Q: The target is a DUF4127 family protein from Actinomycetes, possibly only one domain of it, and the binder is a nanobody. What are the two starting sequences?

Target: METDPDTVVPRRLSEGLHGATLLTLHCDAGRPGKPFGANVVTRLGEAGLLGHVLWSTSCAPRDVDADVFRDLRDSGLYLVRLELDGIAGDAARLRELVVVVHSLRQLGLLVTYDLDLFDGRLRENLVVLRTIVADGTIPAVFRCGPVAGPLWLQRFRDDLVGAVAGYLELSGQLADAWADVIVGERLLRGLKGVAAHRIALQRLTLRVNLELLDLVGDSLRDHELHGRTPLLAAELIGPRVDCLTDSMLALRNRFLSVNAASLPAGRIRR

Starting nanobody: QVQLVETGGGLVQPGGSLRLSCTASGFTFSTGFMTWYRQAPGKQRELVAVIFLHKGITNYTDSVRGRFTISRDNTKNMVYLQMNSLKPEDTAVYYCNVYRDDSWGQGTQVTVSS

Modelled complex:
């Protein structure tokens, strides 16, 4: 089933509940075919999986129609990865993105995105990121891709990569934590402490987002003022990331412990 | 509770045509999607076609693409399956379904015999 870009193959979900094994089938559908995910639903039906698996998809913001995506959610869609190429510097497209992200969240879908921070418009990409991640339900992530621009920007990118690596790894772990909640809610009944856990997870995510994006912004400002690398406080970054990571692990472990009877056997860890 | 009634099946020669109808009640025809499945003797139900009711977006399994057309009339709460160029392999009981899981009608038999 992998010979067609719209073909889905059931895969075991990652160990998103941190050491707990959820033996759930998951399919990454990639970009939905036209029209808007009808191919995915058809392929799941052909495989006898419709109603039995959760799936994820990638799309441009303009491909999102709330009524269609509600139907896709009901078919098993749980995660949307938004393709953000070309959005920076276009106020109308940014406003559209905000509406799209809000619509997807109102449907109970997880949202993530793919963005190359250095794809031509660094400052505008930072505005896009801050807008998307403002409420703490979406971890801040980005790629530091190749720079086709002035030499100072290439050096800035190279210096920044090392400085942000820990935060980006933590953002990935936060995305896994969010997926655990949504997958658990969709597959398990009677989870305990969900509302409090979501609030705590949202607060932690927002803090990590702000620290990461402030690191980038402050490093850029420092470069403009002094012509130097973005790592002015590099020795403090590692310990801070470790502290935030410990907080995330403690939060997830407490949630797993409270819900141990509702989870697959064997994987409650500290 | 959704109630589904399929009609329009029958016996037809290869290359012939049939139009199936699905009437749904107890269901709001403004959102969601509906599907046609078919089940040949001794086989599991298999998907034939899907329609998203709000926008009328459609898709088909490869074996029927270009021969079958799914459509709907939201004012009559009806979904149709126009089947052209029928083949013996299309012989099955055809079911419409609102969602994948619990809402099944009695189906309608389509027999294509050479």
């Amino acid at each position: 089933m992998e010979t067609d870009p719209d073909t889905v193959v059931p895969r075991r979900l990652s160990e998103g509940l941190h050491g707990a094994t959820l033996l759930t089938l998951h399919c990454d559908a990639g970009r939905p075919g036209k029209p808007f995910g009808a191919n995915v639903v058809t392929r799941l039906g052909e495989a006898g999986l419709l109603g039995h698996v959760l799936w994820s998809t990638s799309c441009a913001p303009r491909d999102v129609d709330a009524d269609v995506f509600r139907d896709l959610r009901d078919s098993g869609l749980y995660l949307v990865r938004l393709e953000l190429d070309g959005i920076a510097g276009d106020a109308a497209r940014l406003r559209e993105l905000v509406v799209v992200v809000h619509s997807l969240r109102q449907l109970g879908l997880l949202v993530t995105y793919d963005l190359d921070l250095f794809d031509g418009r660094l400052r505008e990409n930072l505005v896009v990121l801050r807008t998307i991640v403002a409420d703490g339900t979406i971890p801040a992530v980005f790629r530091c891709g190749p720079v086709a621009g002035p030499l100072w920007l290439q050096r800035f990118r190279d210096d920044l990569v090392g400085a942000v690596a820990g935060y980006l790894e933590l953002s990935g772990q936060l995305a896994d934590a969010w997926a655990d909640v949504i997958v658990g809610e969709r597959l398990l009944r009677g989870l305990k402490g969900v509302a409090a856990h979501r609030i705590a997870l949202q607060r932690l995510t927002l803090r990590v987002n702000l620290e990461l994006l402030d690191l980038v912004g402050d490093s850029l400002r420092d470069h403009e003022l002094h012509g130097r690398t973005p790592l002015l406080a590099a020795e403090l970054i590692g310990p801070r990331v470790d502290c935030l990571t410990d907080s995330m692990l403690a939060l997830r472990n407490r949630f797993l412990s409270v819900n141990a009877a509702s989870l697959p056997a064997g994987r409650i860890r500290r | 509770q959704v109630q589904l009634v399929e009609t329009g099946g029958g016996l037809v020669q290869p290359g012939g045509s049939l139009r199936l109808s699905c009437t749904a009640s107890g269901f709001t025809f403004s959102t969601g999607f509906m599907t046609w499945y078919r089940q040949a003797p001794g086989k599991q139900r298999e998907l034939v076609a899907v329609i998203f009711l709000h926008k009328g977006i459609t898709n088909y399994t490869d074996s029927v693409r270009g021969r079958f057309t799914i459509s709907r009339d939201n004012t009559k709460n009806m979904v149709y399956l126009q089947m052209n160029s029928l083949k013996p392999e299309d012989t099955a009981v055809y079911y419409c379904n609102v969602y994948r899981d619990d809402s099944w009608g009695q189906g309608t038999q389509v027999t294509v015999s050479s």

Q: How does this nanobody sit on the target?

A: Residues are numbered sequentially along each chain as shown. The structures here are modelled and the outcomes computed from them, so every statement about binding is a prediction, not a measurement. In the starting model, the nanobody covers a patch of target helices and loops that mixes nonpolar residues with several acids. From CDR1, the backbone of G32 hydrogen-bonds to target D71, while F33 rests against target V41, L50 and S75. CDR2 does much of the work: F52 covers target A38, V41, D71 and L72, H54 hydrogen-bonds to D67, K55 forms a salt bridge with D65, I57 touches P35, and N59 hydrogen-bonds to N39 and T42. Framework residues L47 and T61 add contacts around target E46, with L47 also reaching T42 and G45. This design is the first parent, meaning the best design so far.

Q: The first design carries the mutation F33->W, in CDR1. What does it do?

A: Predicted affinity falls, so the parent stays as it is. F33 sits against target V41, L50 and S75, but the model gives W33 no placement that can be trusted. Tryptophan keeps the aromatic character and adds bulk, which is possibly more than this spot accommodates.

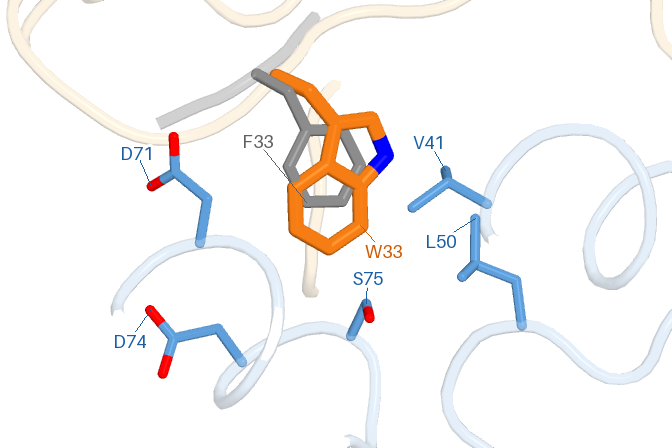
F33->W in close-up, with the old side chain in gray, the new one in orange and target residues V41, L50, D71, D74 and S75 in blue. These views use one predicted model apiece and draw its polar contacts as dashes; the text counts only contacts that most of the models share.

Q: What about F33->R at the same CDR1 position?

A: It is predicted to be very harmful, and the parent is unchanged. The phenylalanine's contacts with target V41, L50 and S75 have no dependable replacement, as R33 has no reliable modelled position. A likely reason is that a charged side chain is a poor match for the nonpolar V41 and L50.

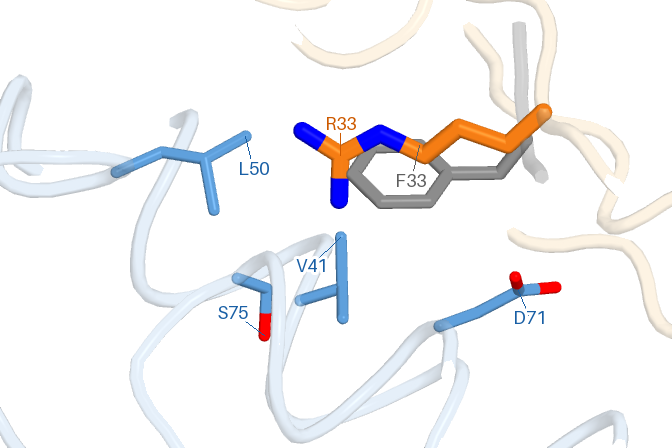
F33->R laid onto the earlier design's pose, near target V41, L50, D71 and S75.

Q: And F33->I?

A: This design ranks higher than the parent and replaces it. I33 keeps the contacts with target V41 and S75, exchanges L50 for D71, and does so without an aromatic ring. Nearby, T31 gains a hydrogen bond to target D74, the backbone of residue 54 gains one to D71, and K55 now touches V68. The inference is that a smaller, nonpolar side chain suits the surface beside V41.

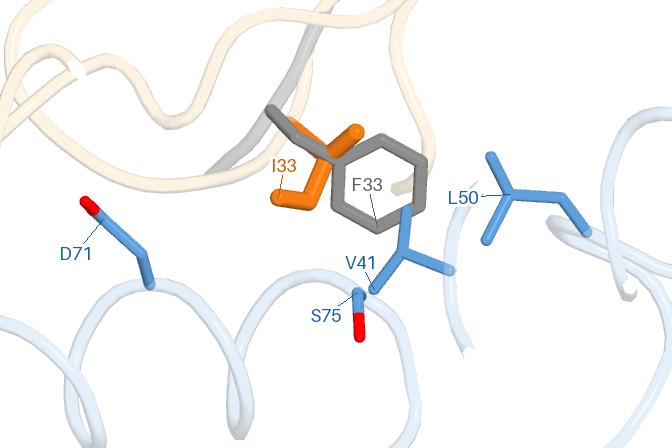
F33->I, with the old binder laid onto the new pose, beside target V41, L50, D71 and S75.

Q: The next design has two mutations: N59->V in CDR2 and D102->Q in CDR3. How does it compare with the I33 parent?

A: Computed binding goes down steeply, and the parent is kept. In the parent, the side chain of N59 hydrogen-bonds to the backbone of target A38 and also to N39 and T42, while D102 forms a salt bridge with target R269. Neither V59 nor Q102 has a confident position. Valine cannot make asparagine's side-chain hydrogen bonds, and glutamine lacks aspartate's charge, so either change could contribute; this design cannot separate them.

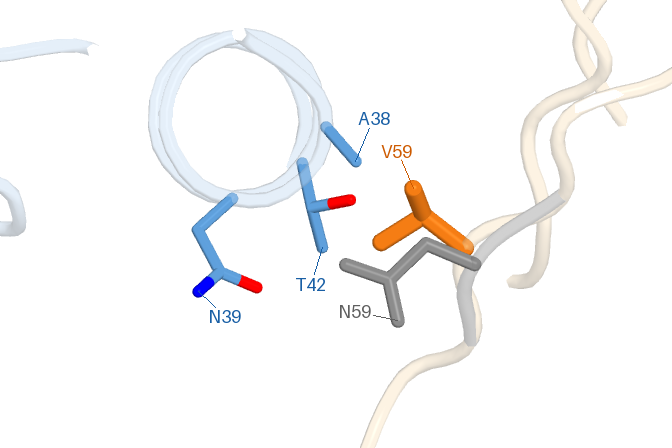
N59->V laid onto the earlier design's pose, with target A38, N39 and T42.

Q: Now Y99->F, in CDR3?

A: It is inferior to the parent by the score and is not carried forward. Y99 lies against target G51, D74, S75 and G76. F99 keeps the first three, loses G76 and gains L50. That is nearly an even exchange, so the contacts do not really explain the drop. The mutation removes only a hydroxyl, and no hydrogen bond from that group is seen in the parent.

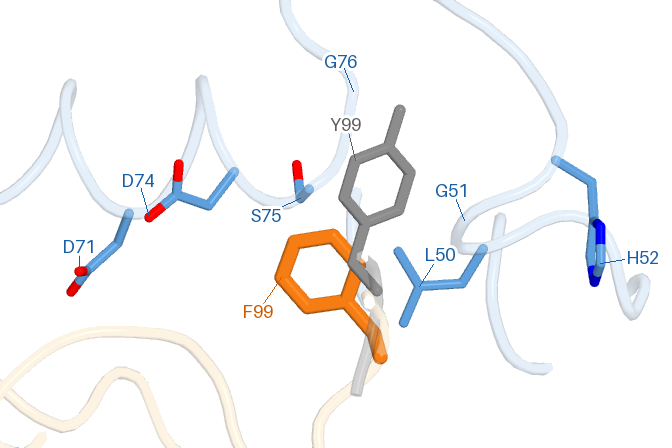
Y99->F in close-up, with target L50, G51, H52, D71, D74, S75 and G76.

Q: What happens with K55->F, in CDR2?

A: Predicted affinity drops sharply, leaving the parent in place. K55 pairs its positive charge with target D65, touches V68, and hydrogen-bonds to D71 through its backbone. F55 has no settled position in the model. The probable cost is the lost charge, since phenylalanine cannot form a salt bridge with an acid.

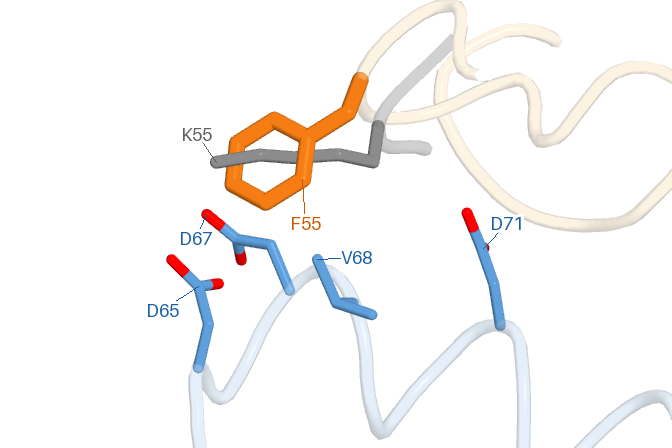
K55->F in close-up, with target D65, D67, V68 and D71.

Q: And H54->S, next to that lysine?

A: The mutation is predicted to be helpful, and S54 joins I33 in the new parent. H54 touches target D67 and hydrogen-bonds to D71 through its backbone. S54 keeps both contacts, and its side chain adds hydrogen bonds to D71 and to the backbone of D67. There are losses too: T31 gives up its hydrogen bond to D74, and the backbone of K55 gives up its bond to D71. The gain plausibly comes from a small hydroxyl side chain fitting closely among polar partners.

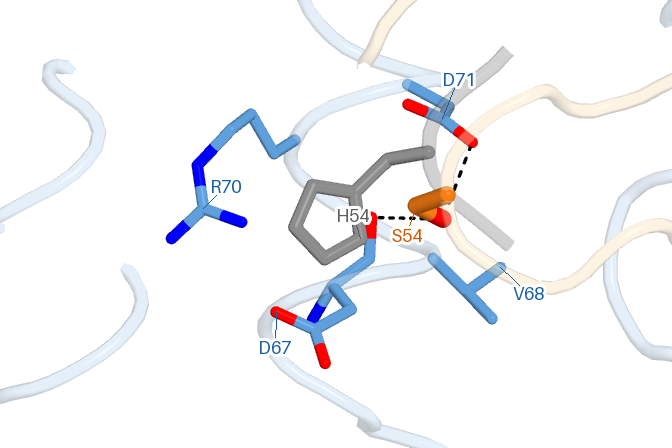
H54->S in close-up, with target D67, V68, R70 and D71.

Q: With S54 in the parent, what does R100->K do in CDR3?

A: It is predicted to be harmless, ranking about level with the parent, which stays. R100 rests on target G51, whereas K100 makes no steady contact with the target. Elsewhere, K55 shifts its packing from V68 to D65. Both side chains at position 100 are positively charged, which may be why the exchange matters so little.

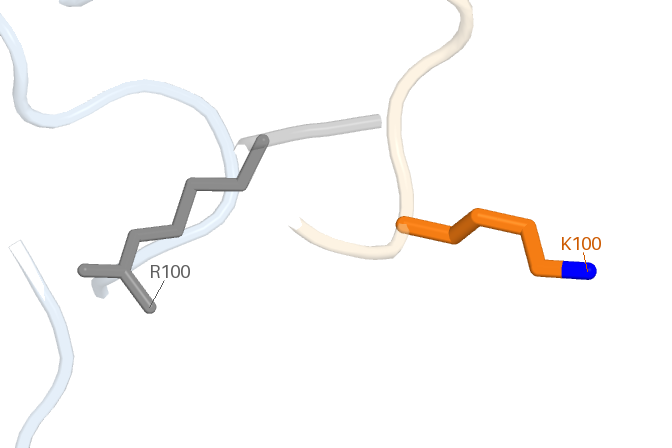
R100->K, with the old binder laid onto the new pose and no target residue close enough to be drawn.

Q: The next design pairs I33->F in CDR1 with L53->M in CDR2. Does the pair hold up?

A: It ranks lower than the parent and is dropped. I33 touches target V41, D71 and S75; F33 returns to V41, L50 and S75. The backbone of L53 hydrogen-bonds to D71, but M53 makes only marginal contact there, and F52 loses its contact with V68. Phenylalanine at 33 also trails isoleucine in the earlier single exchange, which fits this result, but the share due to L53->M remains unknown.

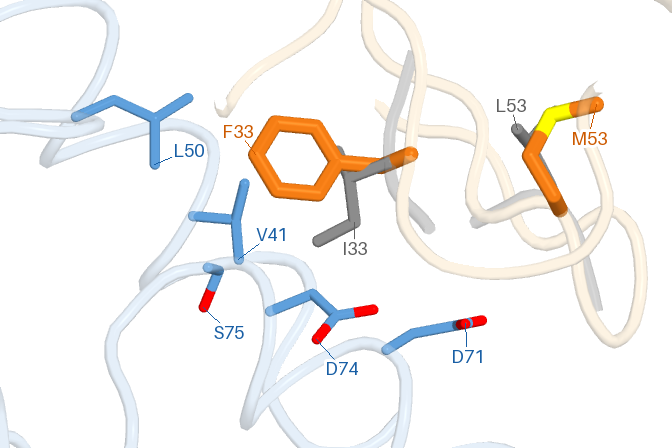
I33->F and L53->M in close-up, with target V41, L50, D71, D74 and S75.

Q: What if F52, in the middle of CDR2, changes: F52->G?

A: Computed binding falls heavily, and the parent remains. F52 reaches target G37, A38, V41, V68, D71 and L72, one of the broadest sets of contacts in the interface. G52 has no dependable modelled placement. Glycine has no side chain to cover that largely nonpolar surface, which is the likely reason.

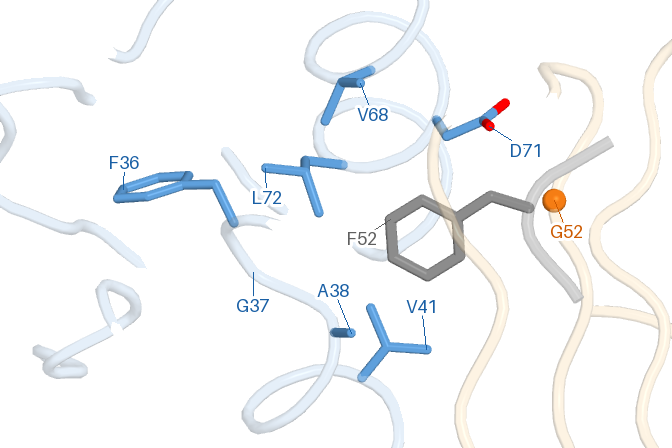
F52->G in close-up, with target F36, G37, A38, V41, V68, D71 and L72.

Q: And N59->M, at the far end of CDR2?

A: It is far inferior to the parent by the score, so N59 is retained. The asparagine side chain hydrogen-bonds to the backbone of target A38 and to T42, and it also packs against A38. M59 is not placed with confidence. Methionine has length and nonpolar surface but lacks the amide group, and the loss of that polar pairing probably outweighs what it offers.

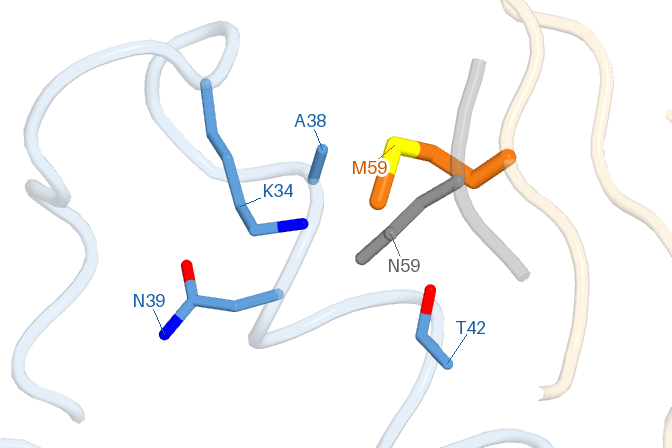
N59->M in close-up, with target K34, A38, N39 and T42.

Q: Position 54 again, now S54->V?

A: The mutation is predicted to be severely harmful, and S54 stays in the parent. S54 hydrogen-bonds through its side chain to target D71 and to the backbone of D67, and through its own backbone to D71. V54 has no trustworthy position. Valine is also fairly small but has no hydroxyl, so the missing polar group is the probable problem.

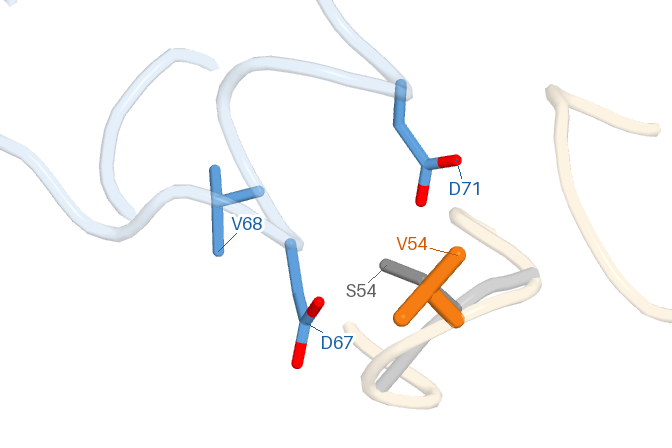
S54->V in close-up, with target D67, V68 and D71.

Q: Then a double design, T31->L in CDR1 with R100->E in CDR3?

A: Predicted affinity falls a long way, and neither mutation is kept. T31 packs against target R70 and R100 against G51, while L31 and E100 both lack a confident placement. Reversing the charge at position 100 on a surface rich in acids may be costly, but the two changes come together and the blame cannot be assigned.

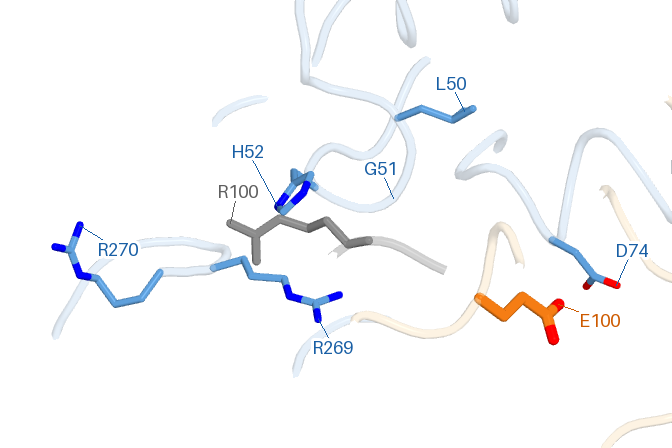
R100->E laid onto the earlier design's pose, with target L50, G51, H52, D74, R269 and R270.

Q: Another pair: G32->L in CDR1 and D101->T in CDR3?

A: This design ranks far below the parent, which is unchanged. The backbone of G32 hydrogen-bonds to target D71, and D101 has no steady contact with the target. Neither L32 nor T101 is placed reliably. Leucine's bulk might disturb the close approach to D71, though no design here tests G32->L alone.

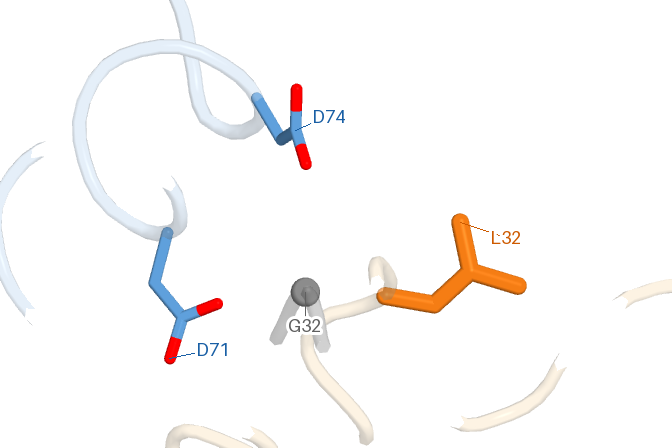
G32->L in close-up, with target D71 and D74.

Q: And T31->S in CDR1 together with Y99->V in CDR3?

A: Computed binding goes up, and both mutations enter the parent. T31 packs against target R70; S31 does the same and adds a hydrogen bond to D74. Y99 has no steady contact in the preceding parent, whereas V99 packs against L50 and S75. K55 loses its contact with V68. A small nonpolar side chain plausibly suits L50, but the two gains arrive together and cannot be credited separately.

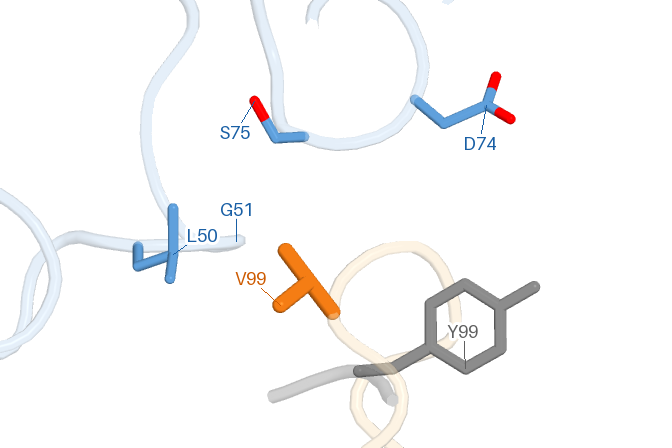
Y99->V in close-up, with target L50, G51, D74 and S75.

Q: Which design is best overall, and how does it differ from the start?

A: It is this latest parent, carrying T31->S, F33->I, H54->S and Y99->V. It ranks far higher than the starting design, and its modelled interface is confident. K55 keeps its salt bridge with target D65, and R100 now forms one with D74. Whether it binds in reality is unknown.

Best design: QVQLVETGGGLVQPGGSLRLSCTASGFTFSSGIMTWYRQAPGKQRELVAVIFLSKGITNYTDSVRGRFTISRDNTKNMVYLQMNSLKPEDTAVYYCNVVRDDSWGQGTQVTVSS

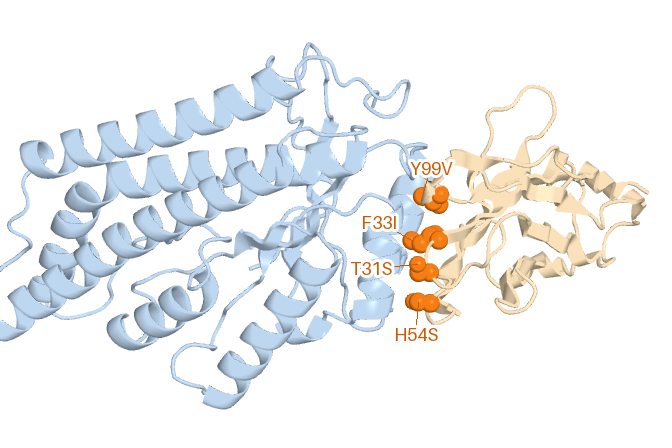
The whole final complex, with the target in pale blue, the binder in pale orange and the side chains that differ from the start as orange spheres.

Q: What does this target want from a binder?

A: The predictions favor a nonpolar center with polar and positively charged residues around it. At position 52 they favor phenylalanine, spread over target A38, V41, V68 and L72; removing its side chain is very costly. At 33 they favor isoleucine over phenylalanine, with tryptophan and arginine both worse than phenylalanine.

Around that center, the side chain has to match its polar partners. Position 54 favors a small hydroxyl residue facing target D67 and D71: serine beats histidine, and valine fails badly. Position 59 favors asparagine for its hydrogen bonds near A38 and T42; methionine fails alone, and valine fails in a pair. Position 55 favors lysine opposite D65, with phenylalanine a poor substitute.

Other lessons are less certain. Position 100 tolerates either positive residue, while glutamate is tested only alongside T31->L. Serine at 31 and valine at 99 look favorable as a pair, and glycine at 32 looks worth keeping, though leucine there is tested only with D101->T. L47, I57 and T61 also make contacts, but no design changes them. Overall, the predictions advise against giving up hydrogen bonds or positive charge beside the target's acids in exchange for nonpolar side chains, and against placing a charge at 33 or leaving 52 empty.